# Editing a nanobody against a MEDS domain-containing protein

Target, a MEDS domain-containing protein: MNSTAEPIPFGRSMLREHRHVCAFFSSAVEEYDALLPFICDGINCGQRAYHVLPSQHREDHLNWLRNAGVDVEKTMKSRQLEVALPEDTYLKTGRFDKDAMLVLIRDALKAGAGLGFPLTRMIAHAEMAVDDWKSGIEWAEYEMRLNSVLPNYDDPVICTFDVNLLTAPHAVDILRTHPMVIIGGVLIENSFFTSPQDFIREVRSRTGPSQSYRA

Starting nanobody, numbered sequentially along the chain: QVQLVESGGGLVQPGGSLRLSCAASGFTLEIERAGWYRQAPGKQRELVARFTVTGSTRYADSVKGRFTISGDNAKNTVYLQMNSLKPEDTAVYYCNARVDSDDPSVDPQEYWGQGTQVTVSS

Co-folded model of the target and the binder:
């Protein structure tokens, strides 16, 4: 099925050309208040919902969807809704596997089209990458590769971050690697987005003693 | 060797039609996105139309409703049907393809044709 890519509403904003989004939330209530309208709109117009989140959050996630009026049993049976567990894929070894995550994203988007859905709306919790984040370099390489792949697709990818698990430097780096941002439930085009090549060069230079403010 | 070869350009009067073709050869990787860009003298190259492997299409606002992109997998060819042509459509039109690999360590590759001239004048 061929479809024309239209801007996607998000609250009072639109996802247009750039559809790789970082979203910052401080609570489940904040997260679902912002995301449920977007999720429900996609399902109600015949699009696919693909969600990646840790297994301990799976049942609560499904309950949020049920309470918003999603027929979870029907949509999972038809594969319109799919919830993937990182433990079965890119966290199989207990560590973030950037190559496995890239494969997961590409495969999920292509599978949606193969099933006949005109668009997949992907939402992924990124909290599982926090421990591997401390090195910085593998995260930067992952984001560089993802930003080079996603322009081949019109499918939106929202990476969510629990701000309670971030330091301020992490939040700034997340902002600098995503062309779109959600803060306070508001989607905007992110002017702080940095070319992936410049960003990875900067991250690589951080290993010297002259890279920090005086302690 | 990877090649994209455009054809079908030419001179046409306003209101006329042209069909551009882009024949792709030598690709060993899956084409994930294919389309057409154009560049008028003194202007930057701009997207005209493209489609993705998932079947999604996008058109520049200036051509919506007048241009149609399509593909023929059997011929490994991408087409641009251009109807209701206007003088402002005058440009060199370039075919573009992006390929990607199942191997996540291989970066996506982007290829361009050499271009075909479209001139719309009375």
């Amino acid at each position: 099925m061929n479809s024309t890519a239209e801007p996607i509403p998000f609250g009072r904003s639109m996802l247009r050309e750039h559809r790789h989004v970082c979203a910052f939330f401080s609570s489940a209530v904040e997260e679902y208040d912002a995301l449920l309208p977007f999720i429900c709109d996609g399902i109600n117009c015949g699009q696919r919902a693909y969600h990646v989140l840790p297994s301990q959050h799976r049942e609560d996630h499904l309950n949020w969807l049920r309470n918003a009026g999603v027929d979870v049993e029907k949509t999972m049976k038809s594969r319109q809704l799919e919830v993937a567990l990182p433990e079965d894929t890119y966290l199989k070894t207990g560590r973030f596997d950037k190559d496995a995550m890239l494969v997961l994203i590409r495969d999920a988007l292509k599978a949606g089209a193969g099933l006949g859905f005109p668009l997949t709306r992907m939402i992924a919790h990124a909290e599982m990458a926090v421990d591997d984040w401390k090195s910085g370099i593998e995260w930067a390489e992952y984001e560089m590769r993802l930003n080079s792949v996603l322009p081949n697709y019109d499918d939106p990818v929202i990476c969510t971050f629990d701000v309670n698990l971030l330091t301020a430097p992490h939040a700034v780096d997340i902002l600098r690697t995503h062309p779109m941002v959600i803060i306070g439930g508001v989607l905007i085009e992110n002017s702080f987005f940095t070319s992936p090549q410049d960003f990875i060069r900067e991250v690589r230079s951080r290993t010297g003693p002259s890279q920090s403010y005086r302690a | 060797q990877v090649q994209l070869v455009e054809s079908g350009g030419g001179l046409v009067q306003p209101g006329g039609s042209l069909r551009l073709s882009c024949a792709a050869s030598g690709f060993t990787l899956e084409i994930e996105r294919a389309g057409w860009y154009r560049q008028a003298p003194g202007k930057q190259r701009e997207l005209v139309a493209r489609f993705t492997v998932t079947g999604s299409t996008r058109y520049a606002d200036s051509v919506k409703g007048r241009f149609t992109i399509s593909g023929d997998n059997a011929k490994n060819t991408v087409y641009l049907q251009m109807n209701s042509l206007k003088p402002e459509d005058t440009a060199v039109y370039y075919c573009n393809a992006r390929v990607d690999s199942d191997d996540p360590s291989v970066d996506p590759q982007e290829y361009w044709g050499q271009g075909t001239q479209v001139t719309v004048s009375s």

All structures and outcomes here are computed predictions rather than laboratory measurements.

## Round 1: D107→E

What does lengthening this CDR3 acid do?

Prediction: Binding is essentially unchanged. D107 forms a salt bridge with target R145, which E107 only grazes, and binder R98 loses hydrogen bonds to target S148 and N152. The contacts do not explain why these losses are tolerated. D107 stays.

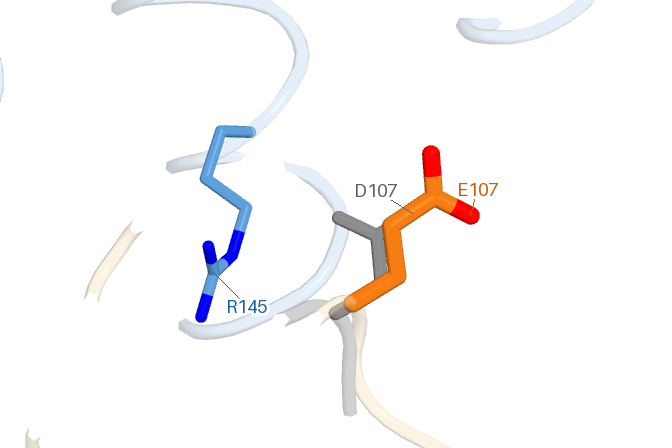
D107→E beside target R145, with the old side chain gray, the new one orange and target residues blue. Each close-up shows one of several predicted models, with close polar atoms joined by dashes; the text follows the consensus of the predictions, so the two can differ.

## Round 2: D103→N

Does the charge at this CDR3 position matter?

Prediction: The effect is neutral. Neither the acid nor the amide holds a steady contact with the target, which probably explains the indifference. D103 stays.

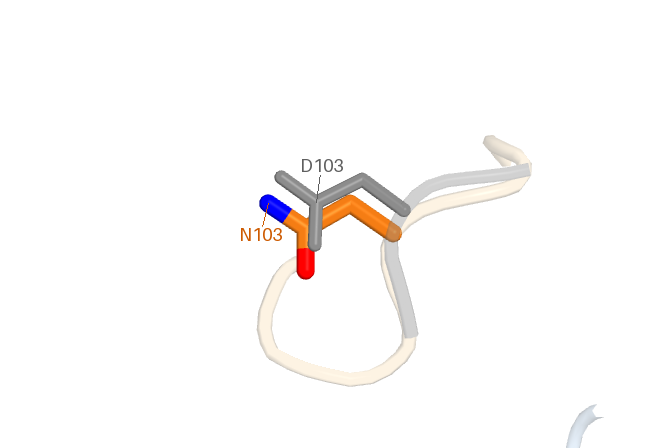
D103→N, with no target residue close enough to draw.

## Round 3: R58→F and S101→G

How does a CDR2 phenylalanine fare alongside a CDR3 glycine?

Prediction: The pair underperforms in silico. R58, although near the like-charged target R19, pairs with target D154 and hydrogen-bonds to the target's R16 backbone. F58 merely rests against target T4. The backbone hydrogen bond from S101 to target R106 also fades with glycine. Either loss could be responsible, and both edits are dropped.

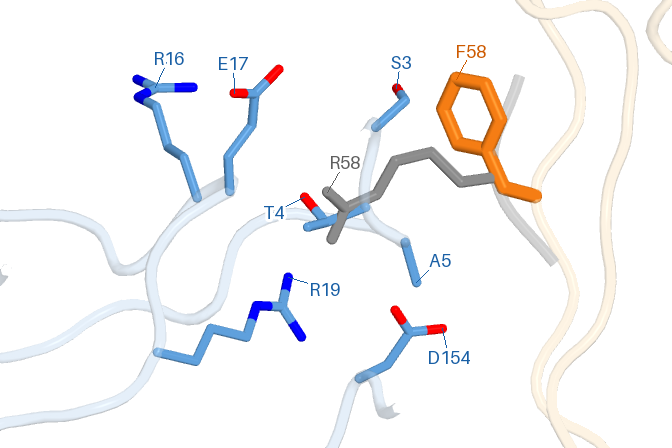
R58→F among target T4, R16, R19 and D154.

## Round 4: T52→P and R98→Y

What follows from proline in CDR2 and tyrosine in CDR3?

Prediction: The effect is strongly negative. T52 and R98 both lie against target N152, and R98 hydrogen-bonds to it and to the target's S148 backbone. The variant cannot be placed reliably on the target. Proline may distort the loop, or tyrosine may fail to replace arginine's bonds. Neither is kept.

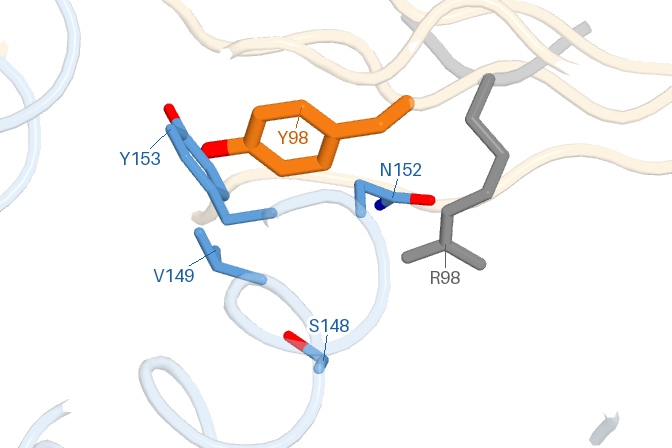
R98→Y near target S148, V149, N152 and Y153.

## Round 5: R33→Y

Can tyrosine stand in for this CDR1 arginine?

Prediction: The variant is expected to be a much weaker binder. R33 hydrogen-bonds to the backbone of target P151 and lies against target N152. With Y33, no dependable binding pose emerges, suggesting that arginine's flexible reach and hydrogen-bond donors matter here. R33 stays.

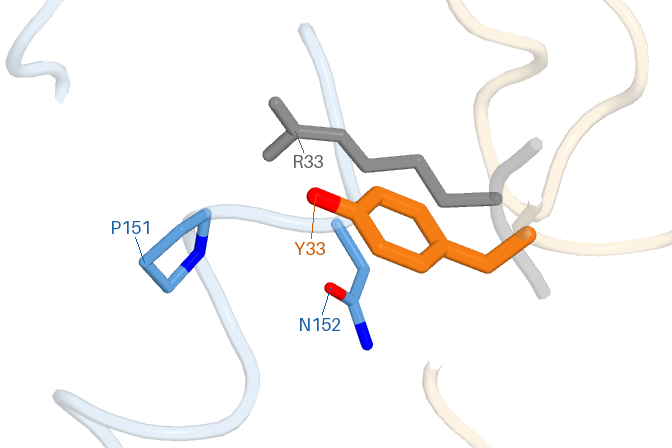
R33→Y beside target P151 and N152.

## Round 6: T54→I

How does a more hydrophobic side chain fare at this CDR2 position?

Prediction: Binding is greatly reduced. T54 nestles against target A113 and Y153, whereas the I54 complex is too uncertain to interpret. The larger isoleucine may not fit, or threonine's hydroxyl may support the loop. T54 stays.

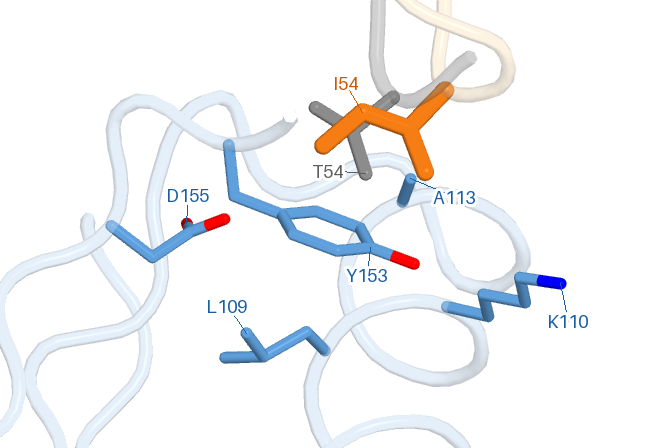
T54→I near target K110, A113 and Y153.

## Round 7: E30→A

What happens when this CDR1 acid is trimmed?

Prediction: The variant performs about the same in silico. E30 forms a salt bridge with target K110, while A30 makes no lasting contact. That bridge seems dispensable, perhaps because binder E32 also pairs with K110. E30 stays.

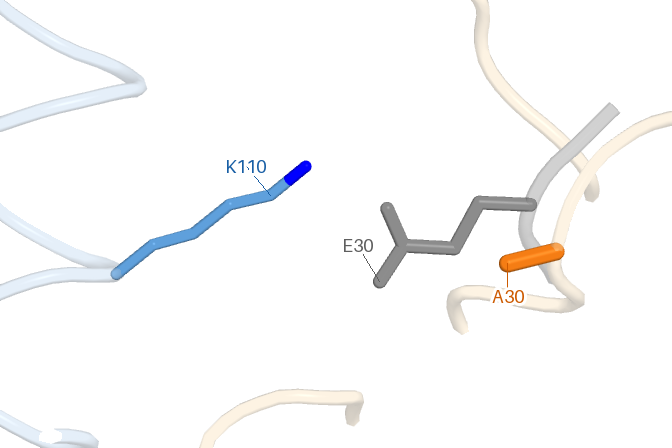
E30→A beside target K110.

## Round 8: V99→T

What does a hydroxyl in place of a methyl do in CDR3?

Prediction: The effect is positive. V99 has no steady target contact, and the similarly shaped T99 only brushes target N152. Binder R58 also leaves the like-charged target R19. These small shifts do not clearly explain the gain. T99 is carried forward in what is now the best design so far.

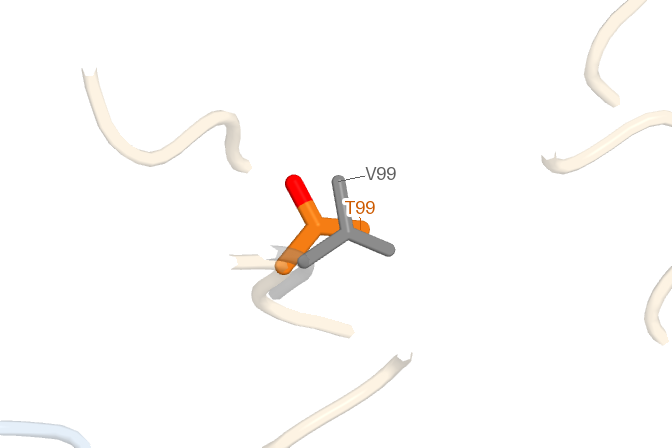
V99→T, with no target residue close enough to draw.

## Round 9: D100→W

How does a large aromatic compare with this CDR3 acid?

Prediction: It underperforms the best design so far in silico. W100 packs against target L102, V103, R106 and V149, but gives up D100's salt bridges to target R106 and R145. Binder R98 and V106 also lose hydrogen bonds to the target, so the bulky ring may be displacing its neighbours. The edit is dropped.

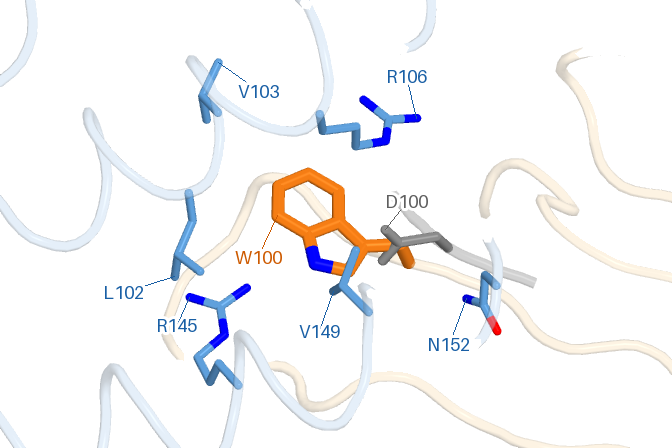
D100→W among target L102, V103, R106, R145 and V149.

## Round 10: R58→L

Does leucine suit this CDR2 position?

Prediction: Binding is reduced. In the best design so far, R58 lies against target A5 and E17, while L58 retains only A5. A long, positive side chain probably suits the acidic E17 better. R58 stays.

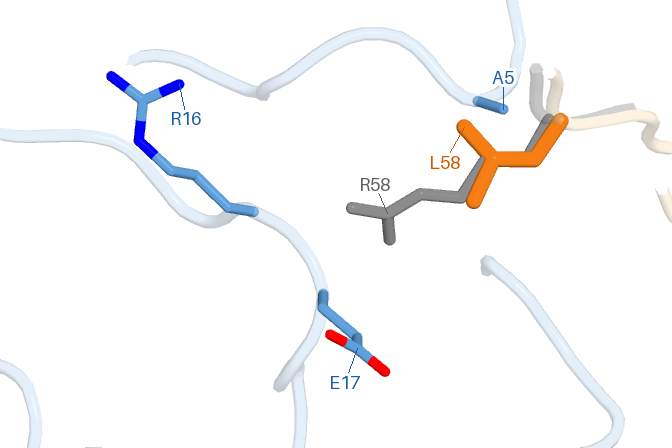
R58→L near target A5, R16 and E17.

## Round 11: E32→F and R58→Y

What do aromatics in both CDR1 and CDR2 do?

Prediction: A weaker binder is expected. F32 lies against target K110, N152 and Y153, but lacks E32's salt bridges to target R106 and K110 and its hydrogen bond to Y153. Y58 loses R58's hold on the target, and binder D100 and V106 lose their bonds to target R145. The cost cannot be assigned to either edit, and both are dropped.

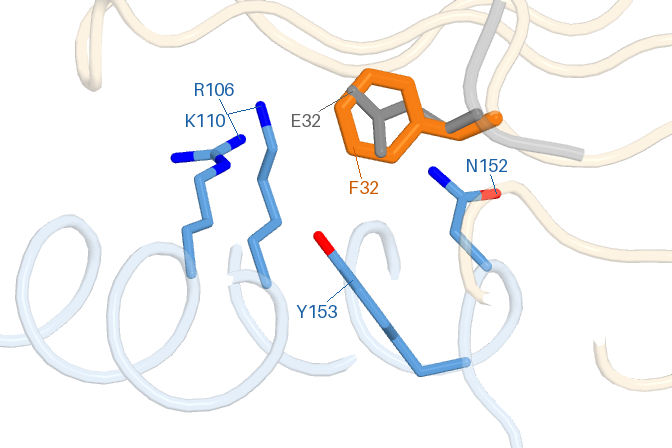
E32→F among target R106, K110, N152 and Y153.

## Round 12: V53→A and T57→L

How does CDR2 respond to one smaller and one larger side chain?

Prediction: The pair outperforms the best design so far in silico. V53 only skims target K110, whereas A53 packs against target N152 and Y153 and forms a backbone-to-backbone hydrogen bond with N152. L57 loses T57's backbone bond to target A5, touching that region only lightly.

Binder T52, R98 and T99 gain contacts along target P151 to Y153, although binder D100 loses its bridge to target R145. Alanine may let the loop settle closer, but neither edit is tested alone. Both are carried forward.

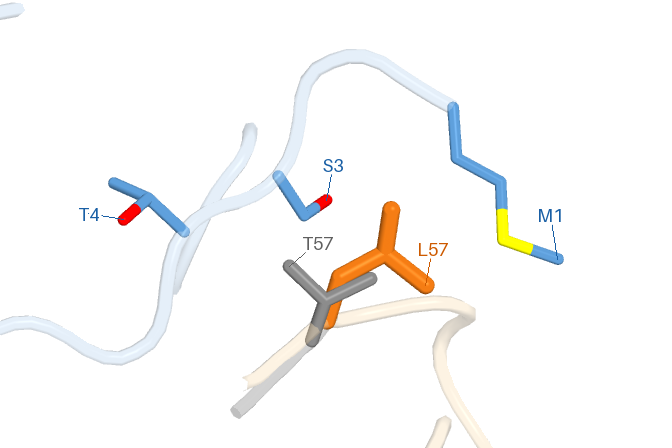
T57→L beside target M1, S3 and T4.

## Round 13: S56→D

What does a negative charge do at this CDR2 position?

Prediction: The effect is strongly negative. S56 rests against target D154 and hydrogen-bonds to it, while D56 only grazes target P118. Swapping a hydrogen-bond donor for an acid probably brings repulsion from D154. A salt bridge gained between binder R50 and target E17 does not compensate. S56 stays.

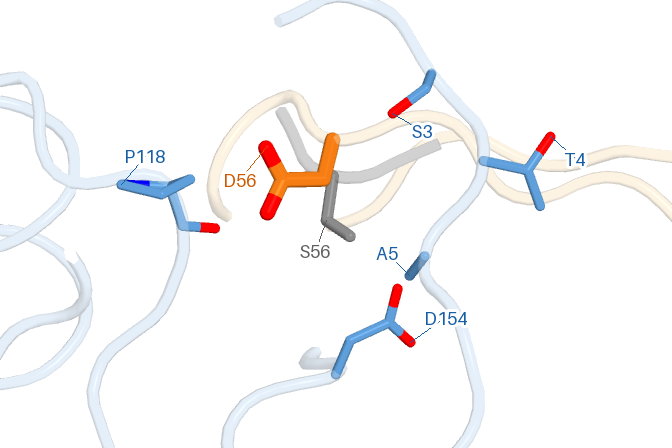
S56→D near target P118 and D154.

## Round 14: S56→D and L57→A

How does the same acid behave with a smaller CDR2 neighbour?

Prediction: Binding is again greatly reduced. The best design so far has S56 bonded to target D154 and L57 brushing target S3 and A5, but this variant finds no reliable pose. Extra room offers no rescue, consistent with a charge problem. Neither edit is kept.

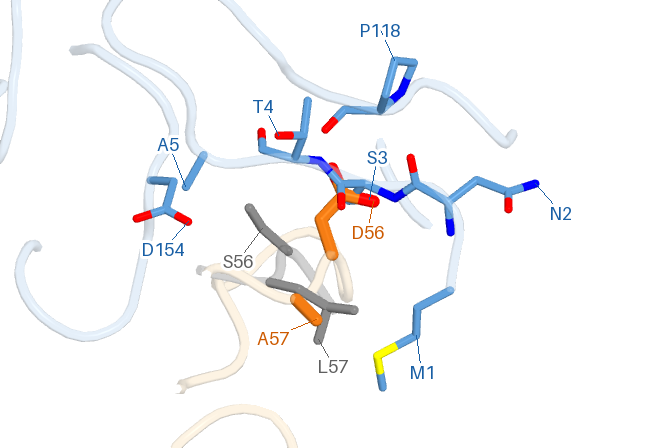
S56→D and L57→A laid onto the earlier design's pose, near target S3, A5 and D154.

## Round 15: D100→G

What happens when this CDR3 side chain is removed altogether?

Prediction: Binding is improved. D100's salt bridge to target R106 disappears, and G100 only lightly touches target R106 and N152, while binder E32 gains a hydrogen bond to N152. Given the result with tryptophan, room or flexibility seems more valuable here than charge. G100 is kept.

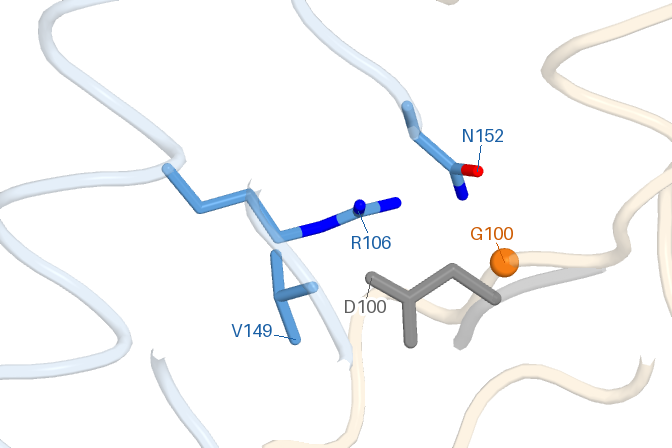
D100→G near target R106, V149 and N152.

## The overall best design

The best design combines V53→A, T57→L, V99→T and D100→G. It has a confidently modelled interface and is expected to be a much stronger binder than the start.

Final sequence: QVQLVESGGGLVQPGGSLRLSCAASGFTLEIERAGWYRQAPGKQRELVARFTATGSLRYADSVKGRFTISGDNAKNTVYLQMNSLKPEDTAVYYCNARTGSDDPSVDPQEYWGQGTQVTVSS

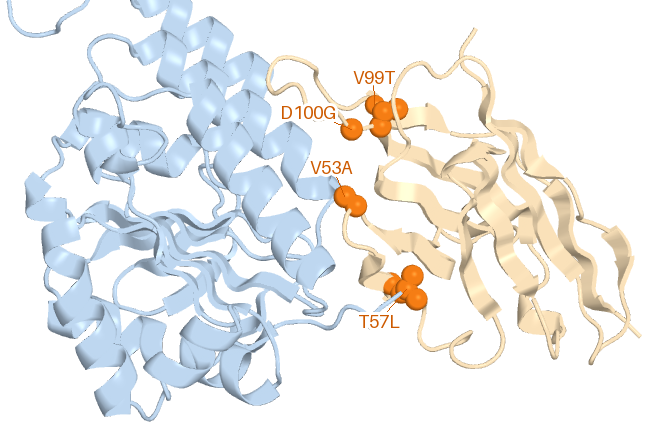
The final complex, with the target pale blue, the binder pale orange and side chains that differ from the start as orange spheres.

## What this target wants

The predictions favor a close fit around target P151 to D154. Binder R33 and R98 supply long hydrogen-bond donors, T52, A53 and T54 provide compact packing, and A53 and T99 bond to target N152 through their backbones. Target D154 suits a small donor at binder position 56 and a positive partner at 50.

Around this centre, the modelled charges are complementary. Binder E32 pairs with target R106 and K110, binder D102 with target R106, binder D107 with target R145, and binder R58 with target E17. Binder P104 and P108 add packing against the target's helices. Not every salt bridge is needed: binder position 30 tolerates alanine, and 100 does better as glycine.

The predictions favor avoiding an acid at binder position 56, tyrosine at 33, isoleucine at 54, tryptophan at 100 and hydrophobic replacements for R58. Where the loops meet the target closely, they favor preserving hydrogen bonds and leaving room over adding bulk.